Nanobody design against the UPF0235 protein SAMN05660330_00324

The target is the bacterial UPF0235 protein SAMN05660330_00324: MPYLQSCKNGGVILELHVQPKASRTQISGLYGERLKVAVGSPPVDGKANKEIVSFFAKLLGVSKKNVEVVSGHKSRQKVVAVAGVAETAVRAQVKESMSCAG

The starting nanobody, numbered sequentially along its chain: QVQLQESGGGLVQAGGSLRLSCAASGSNIRVIYMGWYRQAPGKEREFVAGILERGGAGYADSVKGRFTISRDNAKNTVYLQMNSLKPEDTAVYYCAVDAVPAGADVVPVSDFYDYWGQGTQVTVSS

In silico complex, binder last:
Amino acid sequence: MPYLQSCKNGGVILELHVQPKASRTQISGLYGERLKVAVGSPPVDGKANKEIVSFFAKLLGVSKKNVEVVSGHKSRQKVVAVAGVAETAVRAQVKESMSCAG
Amino acid sequence: QVQLQESGGGLVQAGGSLRLSCAASGSNIRVIYMGWYRQAPGKEREFVAGILERGGAGYADSVKGRFTISRDNAKNTVYLQMNSLKPEDTAVYYCAVDAVPAGADVVPVSDFYDYWGQGTQVTVSS
């Protein structure tokens, strides 16, 4: 999973490719080495970032404060940092989400 | 380009408290994650607590309810308040920081900076 890394100092980093105009926020596969995430709002919009934060907080069972967009706030290429969850748990949840996207 | 200065370690009786500090100094960086790890003799380094720029924090199960992490973004400083200390908490505690260049919106993960402190000894006597 090249899109998912532990920081050497803790935390989990997810590299995303964000696609707009979806009916709901979801993991929709891969785009190169990035995790493809569909959102309703345009990627340049603060609403898209909020949708991504809400989606991953729910998926990973953490508070929204524990999920931050740390790069690409106005770009399709975003980086998300997550605190308070083990990397192995993140890998499992992402894998499960892609298996159900059939 | 970033220097970390840890302080606050020492010797304390079981049940006591210590507060660790770690200040990150450097220019043109935005600190996105700060955390604490610890390593006891003969054991692997383990995660203790971490905190994101906006205050979202996570803790290892062994310290939940006893330790509190906080940060002062104006000073790029992270704190670990350690209460109800146990002999099992004896370790060298390391500050850890992830940072990105300030001002850039799109920063690839390959351009993230990660830094480690030198460590500060915490010894809890019974």
């Amino acid at each position: 999973m090249p899109y998912l890394q532990s920081c050497k100092n803790g935390g989990v980093i997810l590299e995303l490719h964000v696609q707009p105009k979806a009916s709901r926020t979801q993991i929709s596969g891969l785009y190169g080495e990035r995790l493809k995430v569909a959102v309703g709002s345009p990627p340049v919009d603060g609403k898209a970032n909020k949708e991504i934060v809400s989606f991953f907080a729910k998926l990973l069972g953490v508070s929204k404060k524990n999920v931050e967009v740390v790069s690409g706030h106005k770009s399709r290429q975003k980086v998300v940092a997550v605190a308070g969850v083990a990397e192995t748990a993140v890998r499992a949840q992402v894998k499960e989400s892609m298996s159900c996207a059939g | 380009q970033v220097q970390l200065q840890e302080s606050g370690g020492g010797l304390v009786q079981a049940g006591g408290s210590l507060r660790l500090s770690c200040a990150a100094s450097g220019s043109n960086i935005r600190v996105i994650y700060m955390g604490w790890y610890r390593q006891a003799p003969g054991k692997e380094r383990e995660f203790v607590a971490g905190i994101l720029e906006r205050g979202g924090a996570g803790y290892a199960d062994s310290v939940k309810g006893r330790f509190t992490i906080s940060r002062d973004n104006a000073k790029n400083t992270v704190y670990l308040q350690m209460n109800s200390l146990k002999p099992e908490d004896t370790a060298v505690y390391y500050c850890a920081v992830d940072a990105v260049p300030a001002g850039a919106d799109v920063v690839p993960v390959s351009d993230f900076y990660d830094y480690w402190g030198q460590g500060t000894q915490v010894t809890v006597s019974s």

Every structure and every judgment about binding here comes from computation, not from experiment.

Round 1 makes the binder replacements Gly58Glu/Asp105Pro/Val106Phe/Tyr115Val and is predicted to bind far worse. In the starting design, Asp105 in CDR3 hydrogen-bonds to the backbone of the target's Gly72, His73 and Lys74, while the other three positions make little or no contact. The variant cannot be placed reliably, but proline lacks both a carboxylate and a backbone NH, so losing this loop contact is a plausible cause. The starting design remains the parent sequence.

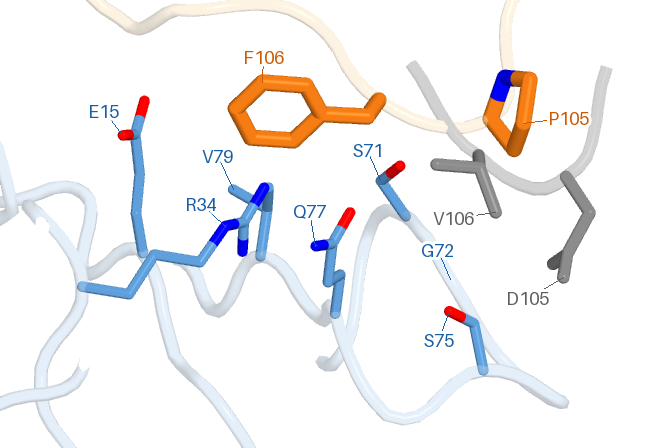
Asp105Pro/Val106Phe near target Ser71, Gly72 and Gln77, with old side chains gray, new ones orange and target residues blue. Only one of the repeated predictions is pictured each time, with dashes for its possible hydrogen bonds; a bond that most other predictions lack is treated as absent in the text.

Round 2, Tyr33Trp/Arg54Asn/Val106Tyr/Val109Leu, comes out ahead in the prediction. Where Val106 only grazes the surface, Tyr106 hydrogen-bonds to target Arg34 and lies against Gly72, Gln77 and Lys78, a polar patch that seems suited to a ring with a hydroxyl. In CDR2, Asn54 adds a hydrogen bond to the backbone of target Lys65 and removes a positive charge near that lysine. Leu109 trades target Val79 for Gln5 and Ile13, and Trp33 in CDR1 stays on target Asn9. No single replacement can take the credit, and all four enter the parent sequence.

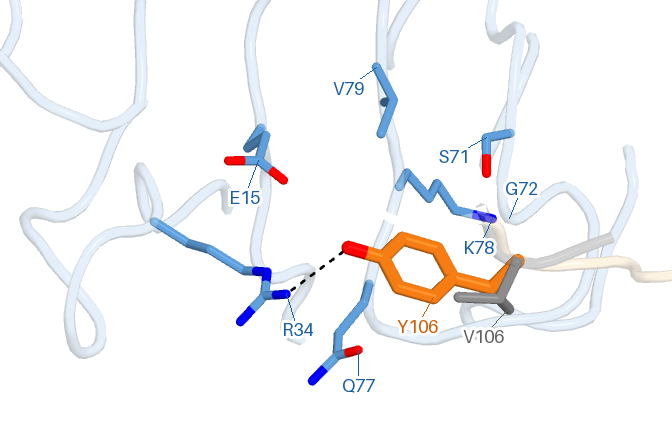
Val106Tyr with target Arg34, Gly72, Gln77 and Lys78.

In round 3, Trp33Tyr/Gly50Tyr/Gly58Ser/Asp114Arg is strongly disfavored by the calculation and is dropped. The parent's Asp114 forms a salt bridge with target Lys8, which arginine would turn into a pairing of like charges. Tyr50 might also crowd target Asn9. Both explanations are tentative, since the variant has no dependable binding geometry.

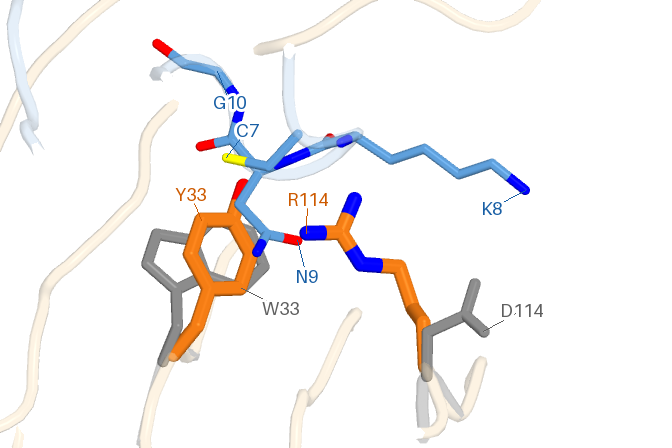
Trp33Tyr/Asp114Arg laid onto the parent's pose, beside target Lys8 and Asn9.

Round 4 tries Asn54Ser/Asp98Leu/Asp105Glu/Tyr106Thr, which is expected to reduce affinity. Glu105 keeps the charge but loses the hydrogen bonds to the target's Gly72 to Lys74 loop, suggesting that side-chain length matters here. Thr106 does not reach target Arg34, and binder positions 53 and 54 lose their backbone bonds to target Glu68. A new contact between Leu98 and target Cys7 evidently does not compensate, and the parent sequence stands.

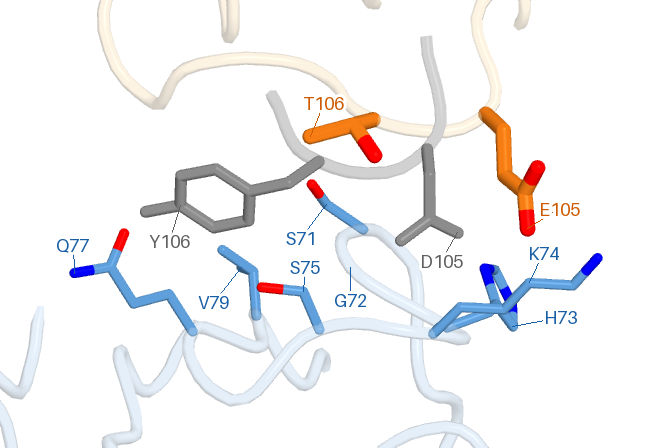
Asp105Glu/Tyr106Thr along target Ser71, Gly72, His73 and Lys74.

Gly55Trp/Leu109Val/Phe112Gln/Asp114Ile, in round 5, is predicted to be very harmful and is not kept. The parent's Phe112 covers target Val70 and Val79, a hydrophobic strand surface that glutamine would probably match poorly. Ile114 also gives up the charge that pairs with target Lys8. The modelled complex is too uncertain to show the new contacts.

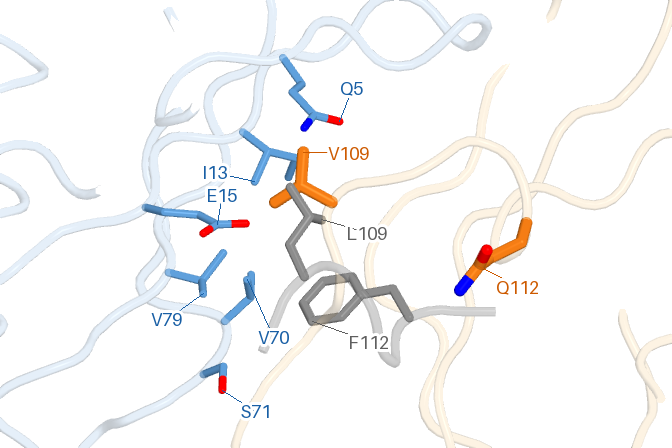
Leu109Val/Phe112Gln with target Ile13, Glu15, Val70 and Val79.

Round 6, Asn54Gln/Tyr106Pro/Leu109Val/Phe112Ile, falls far behind in the prediction, leaving the parent sequence unchanged. No trustworthy pose emerges. By inference, Pro106 cannot supply tyrosine's hydrogen bond to target Arg34 and may bend CDR3, while Ile112 offers the target's valines less surface than a phenyl ring does.

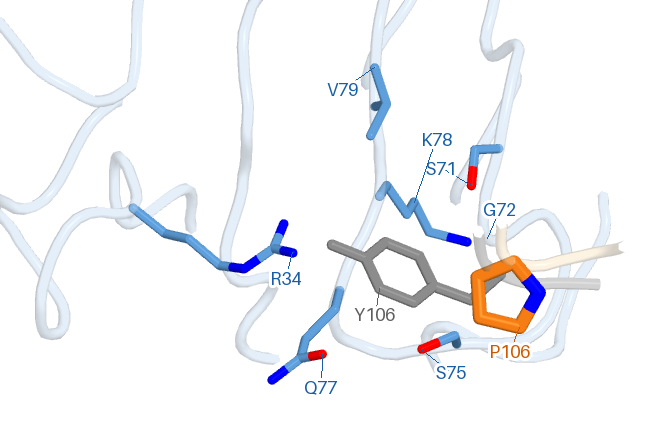
Tyr106Pro near target Arg34, Gly72 and Gln77.

Round 7 introduces Ile32Thr/Leu52Ile/Pro108Thr/Leu109Phe, which is predicted to bind much worse and is discarded. In the parent, Ile32 rests on target Val70, Leu52 on target Asn66 and Ala83, and Leu109 on target Gln5, Ile13 and Glu15. Added polarity, shifted branching and extra bulk could disturb these respective fits, but without a credible pose the causes cannot be separated.

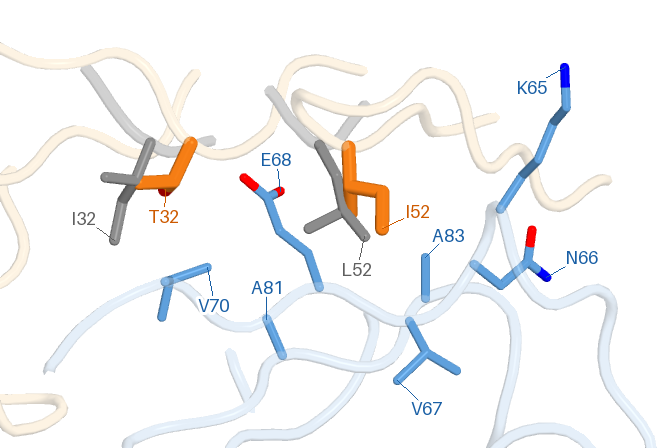
Leu52Ile/Ile32Thr with target Asn66, Glu68, Val70 and Ala83.

In round 8, Arg30Lys/Gly58Val/Tyr106Pro/Leu109Ile is expected to reduce affinity sharply, so the parent sequence stays. Arg30 hydrogen-bonds to the backbone of target Val70, and the shorter lysine may not reproduce that bond. Proline again removes the Tyr106 ring. The variant's own contacts are unresolved.

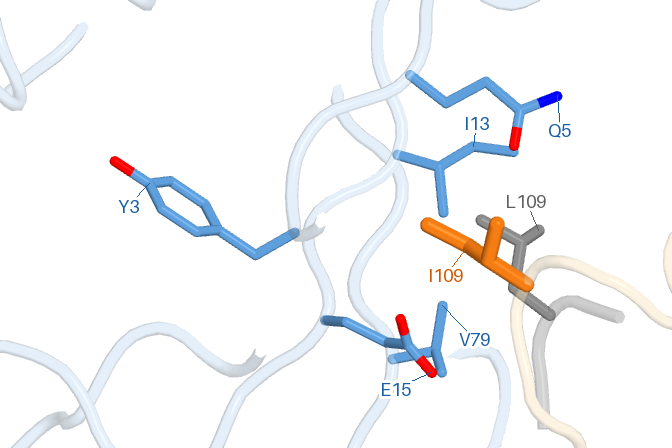
Leu109Ile among target Gln5, Ile13, Glu15 and Val79.

Round 9, Gly50Ser/Glu53Asp/Gly55Ala/Tyr106Asn, is heavily disfavored by the calculation and is set aside. Its placement is unreliable, though Asn106 would probably lose the ring's packing against target Gly72, Gln77 and Lys78. Asp53 retains a negative charge near target Glu68, and replacing two glycines may restrict the shape of CDR2.

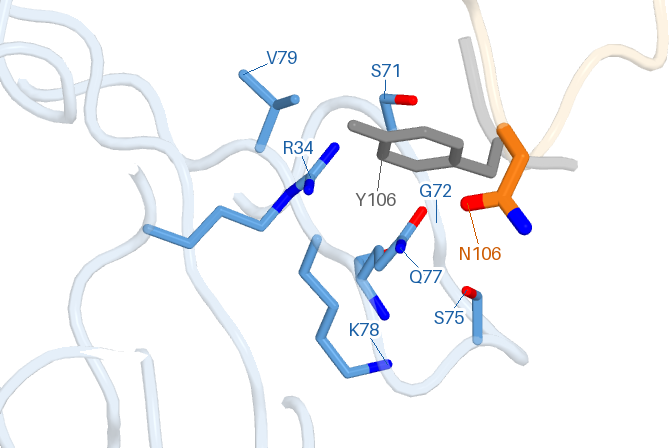
Tyr106Asn superposed on the parent's pose, with target Arg34, Gln77 and Lys78.

Round 10 makes Ala57Ser/Asp98Glu/Leu109Val/Asp114Ser and is predicted to bind better. Glu98 reaches target Lys8, whereas Asp98 has no lasting contact, and this may offset the salt bridge lost at position 114. Ser57 bonds through its backbone to target Asn66, and Val109 settles against target Glu15 and Val79. The Asp114 salt bridge thus appears dispensable in this setting, and Val109 alone is unlikely to explain rounds 5 and 6. This variant becomes the parent sequence.

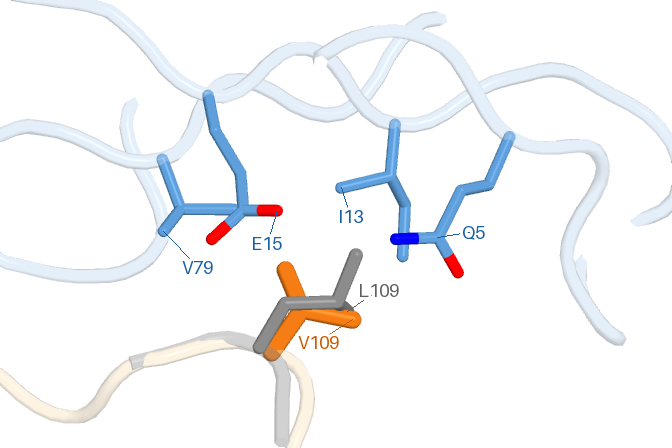
Leu109Val with target Gln5, Ile13, Glu15 and Val79.

Ala96Gly/Asp105Leu/Tyr106Trp/Phe112Ile, in round 11, comes out far behind in the prediction and is not carried forward. Trp106 touches more of the target than tyrosine does but lacks the hydrogen bond to target Arg34. Leu105 keeps the backbone pairing with target Gly72 while losing the bonds to His73 and Lys74, and Ile112 loses close packing against target Val70 and Val79. Broader contact at one position apparently cannot make up for these specific interactions.

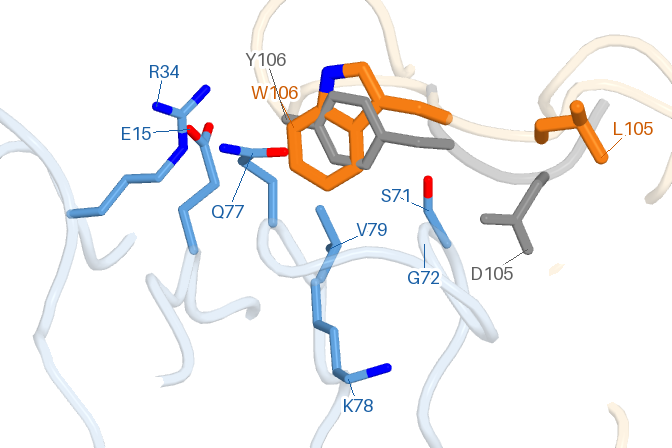
Tyr106Trp/Asp105Leu beside target Glu15, Arg34, Gly72 and Gln77.

Round 12, Arg30Phe/Asn54Ser/Gly56Phe/Glu98Lys, is predicted to be severely harmful, and the parent sequence is retained. With no convincing complex to inspect, several causes are possible. Phe30 cannot make arginine's hydrogen bond to target Val70, Phe56 adds bulk close to target Lys65 and Asn66, and Lys98 would put a positive charge beside target Lys8.

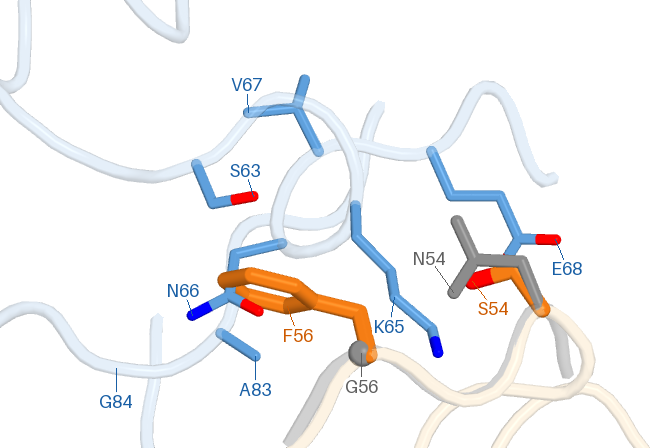
Asn54Ser/Gly56Phe laid onto the parent's pose, near target Lys65, Asn66 and Glu68.

In round 13, Trp33Thr/Gly56Asp/Asp105Arg/Val107Ser is predicted to bind far worse and is dropped. Threonine removes the ring that lies against target Lys8 and Asn9. Arginine seems a poor substitute for Asp105, a short hydrogen-bond acceptor at the target loop that carries Lys74. These inferences rest on the parent's contacts, as the variant's position is uncertain.

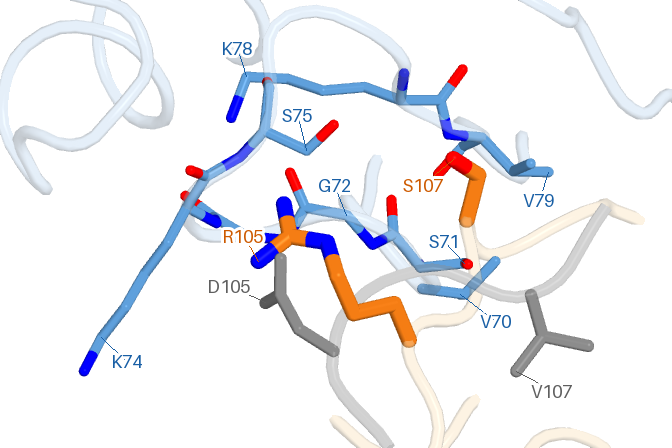
Asp105Arg/Val107Ser overlaid on the parent's pose, with target Ser71, Gly72, His73 and Lys74.

Round 14 tries Arg30Tyr/Leu52Val/Asn54Asp/Tyr115Trp, which is expected to reduce affinity greatly and is not kept. The pose is again unresolved. Asp54 would add a negative charge where binder Glu53 already sits close to target Glu68. Val52 shortens a side chain that packs in the same area, and Tyr30 probably forfeits the bond to target Val70.

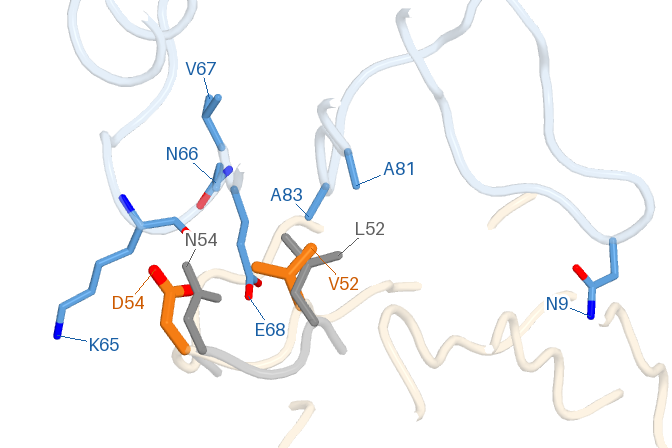
Leu52Val/Asn54Asp with target Lys65, Asn66, Glu68 and Ala83.

Round 15, Glu53Gln/Asn54Val/Ala96Gln/Pro108Tyr, is disfavored by the calculation. Gln53 relieves the like-charge pairing with target Glu68, but Val54 loses the side-chain hydrogen bond to target Lys65, and Gln96 and Tyr108 only brush the surface. Although unchanged, Asp105 loses its bonds to target His73 and Lys74, perhaps because removing Pro108 shifts CDR3. The parent sequence stands.

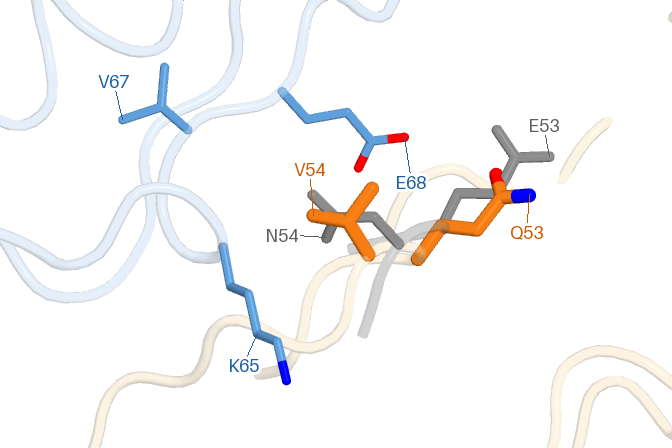
Asn54Val/Glu53Gln beside target Lys65, Val67 and Glu68.

Round 16 makes Val31Ile/Ile32Leu/Asn54Ser/Ser57Ala, which is expected to enhance affinity and is adopted. Ser54 preserves asparagine's hydrogen bonds and adds one from its hydroxyl to target Glu68, while binder Gly56 gains a backbone pairing with target Lys65. Leu32 sits against target Val70, which the parent's isoleucine only skims. Ala57 keeps the backbone bond to target Asn66, and Ile31 has no persistent contact. Ser54 also appears in the disfavored rounds 4 and 12, so any benefit seems to depend on, or be outweighed by, the accompanying replacements.

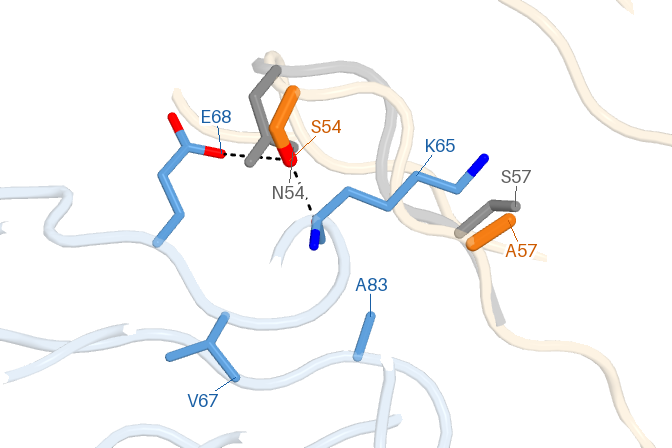
Asn54Ser/Ser57Ala with target Lys65, Glu68 and Ala83.

The round 16 design is the best overall, has a confidently modelled interface, and is predicted to bind far better than the start. It carries Val31Ile/Ile32Leu/Tyr33Trp/Arg54Ser/Asp98Glu/Val106Tyr/Asp114Ser.

Its sequence is: QVQLQESGGGLVQAGGSLRLSCAASGSNIRILWMGWYRQAPGKEREFVAGILESGGAGYADSVKGRFTISRDNAKNTVYLQMNSLKPEDTAVYYCAVEAVPAGADYVPVSDFYSYWGQGTQVTVSS

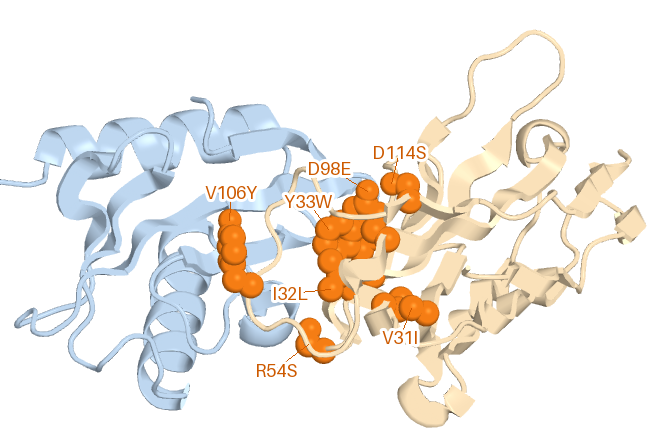
The whole final complex, with the target pale blue, the binder pale orange and the side chains that differ from the start as orange spheres.

The predictions favor a binder that hydrogen-bonds along the target's stretch from Lys65 to Lys74 and covers the hydrophobic strand surface beside it. Because replacements always come in groups, each positional preference is an inference. In CDR3, the favored pattern is a short acidic Asp105 at the target's Gly72 to Lys74 loop, Tyr106 reaching target Arg34, valine or leucine at 109 near target Glu15, and an aromatic Phe112 over target Val70 and Val79. In CDR1, it is Arg30 bonding to the backbone of target Val70, an aliphatic residue at 32, and Trp33, whose ring in the final model spans from target Asn9 to Val70. In CDR2, it is Leu52 for packing and a small, neutral hydrogen-bonding residue at 54, between target Lys65 and Glu68.

The favored designs also keep an acidic residue near target Lys8, at binder position 98 or 114, and variants with a positive charge at either position fall far behind in the prediction. The calculations likewise argue against a negative charge at 54, proline at 105 or 106, and added side chains at the binder's glycines 50, 55, 56 and 58. Even conservative replacements of Arg30, Leu52, Asp105, Tyr106 or Phe112 occur only in variants predicted to bind worse.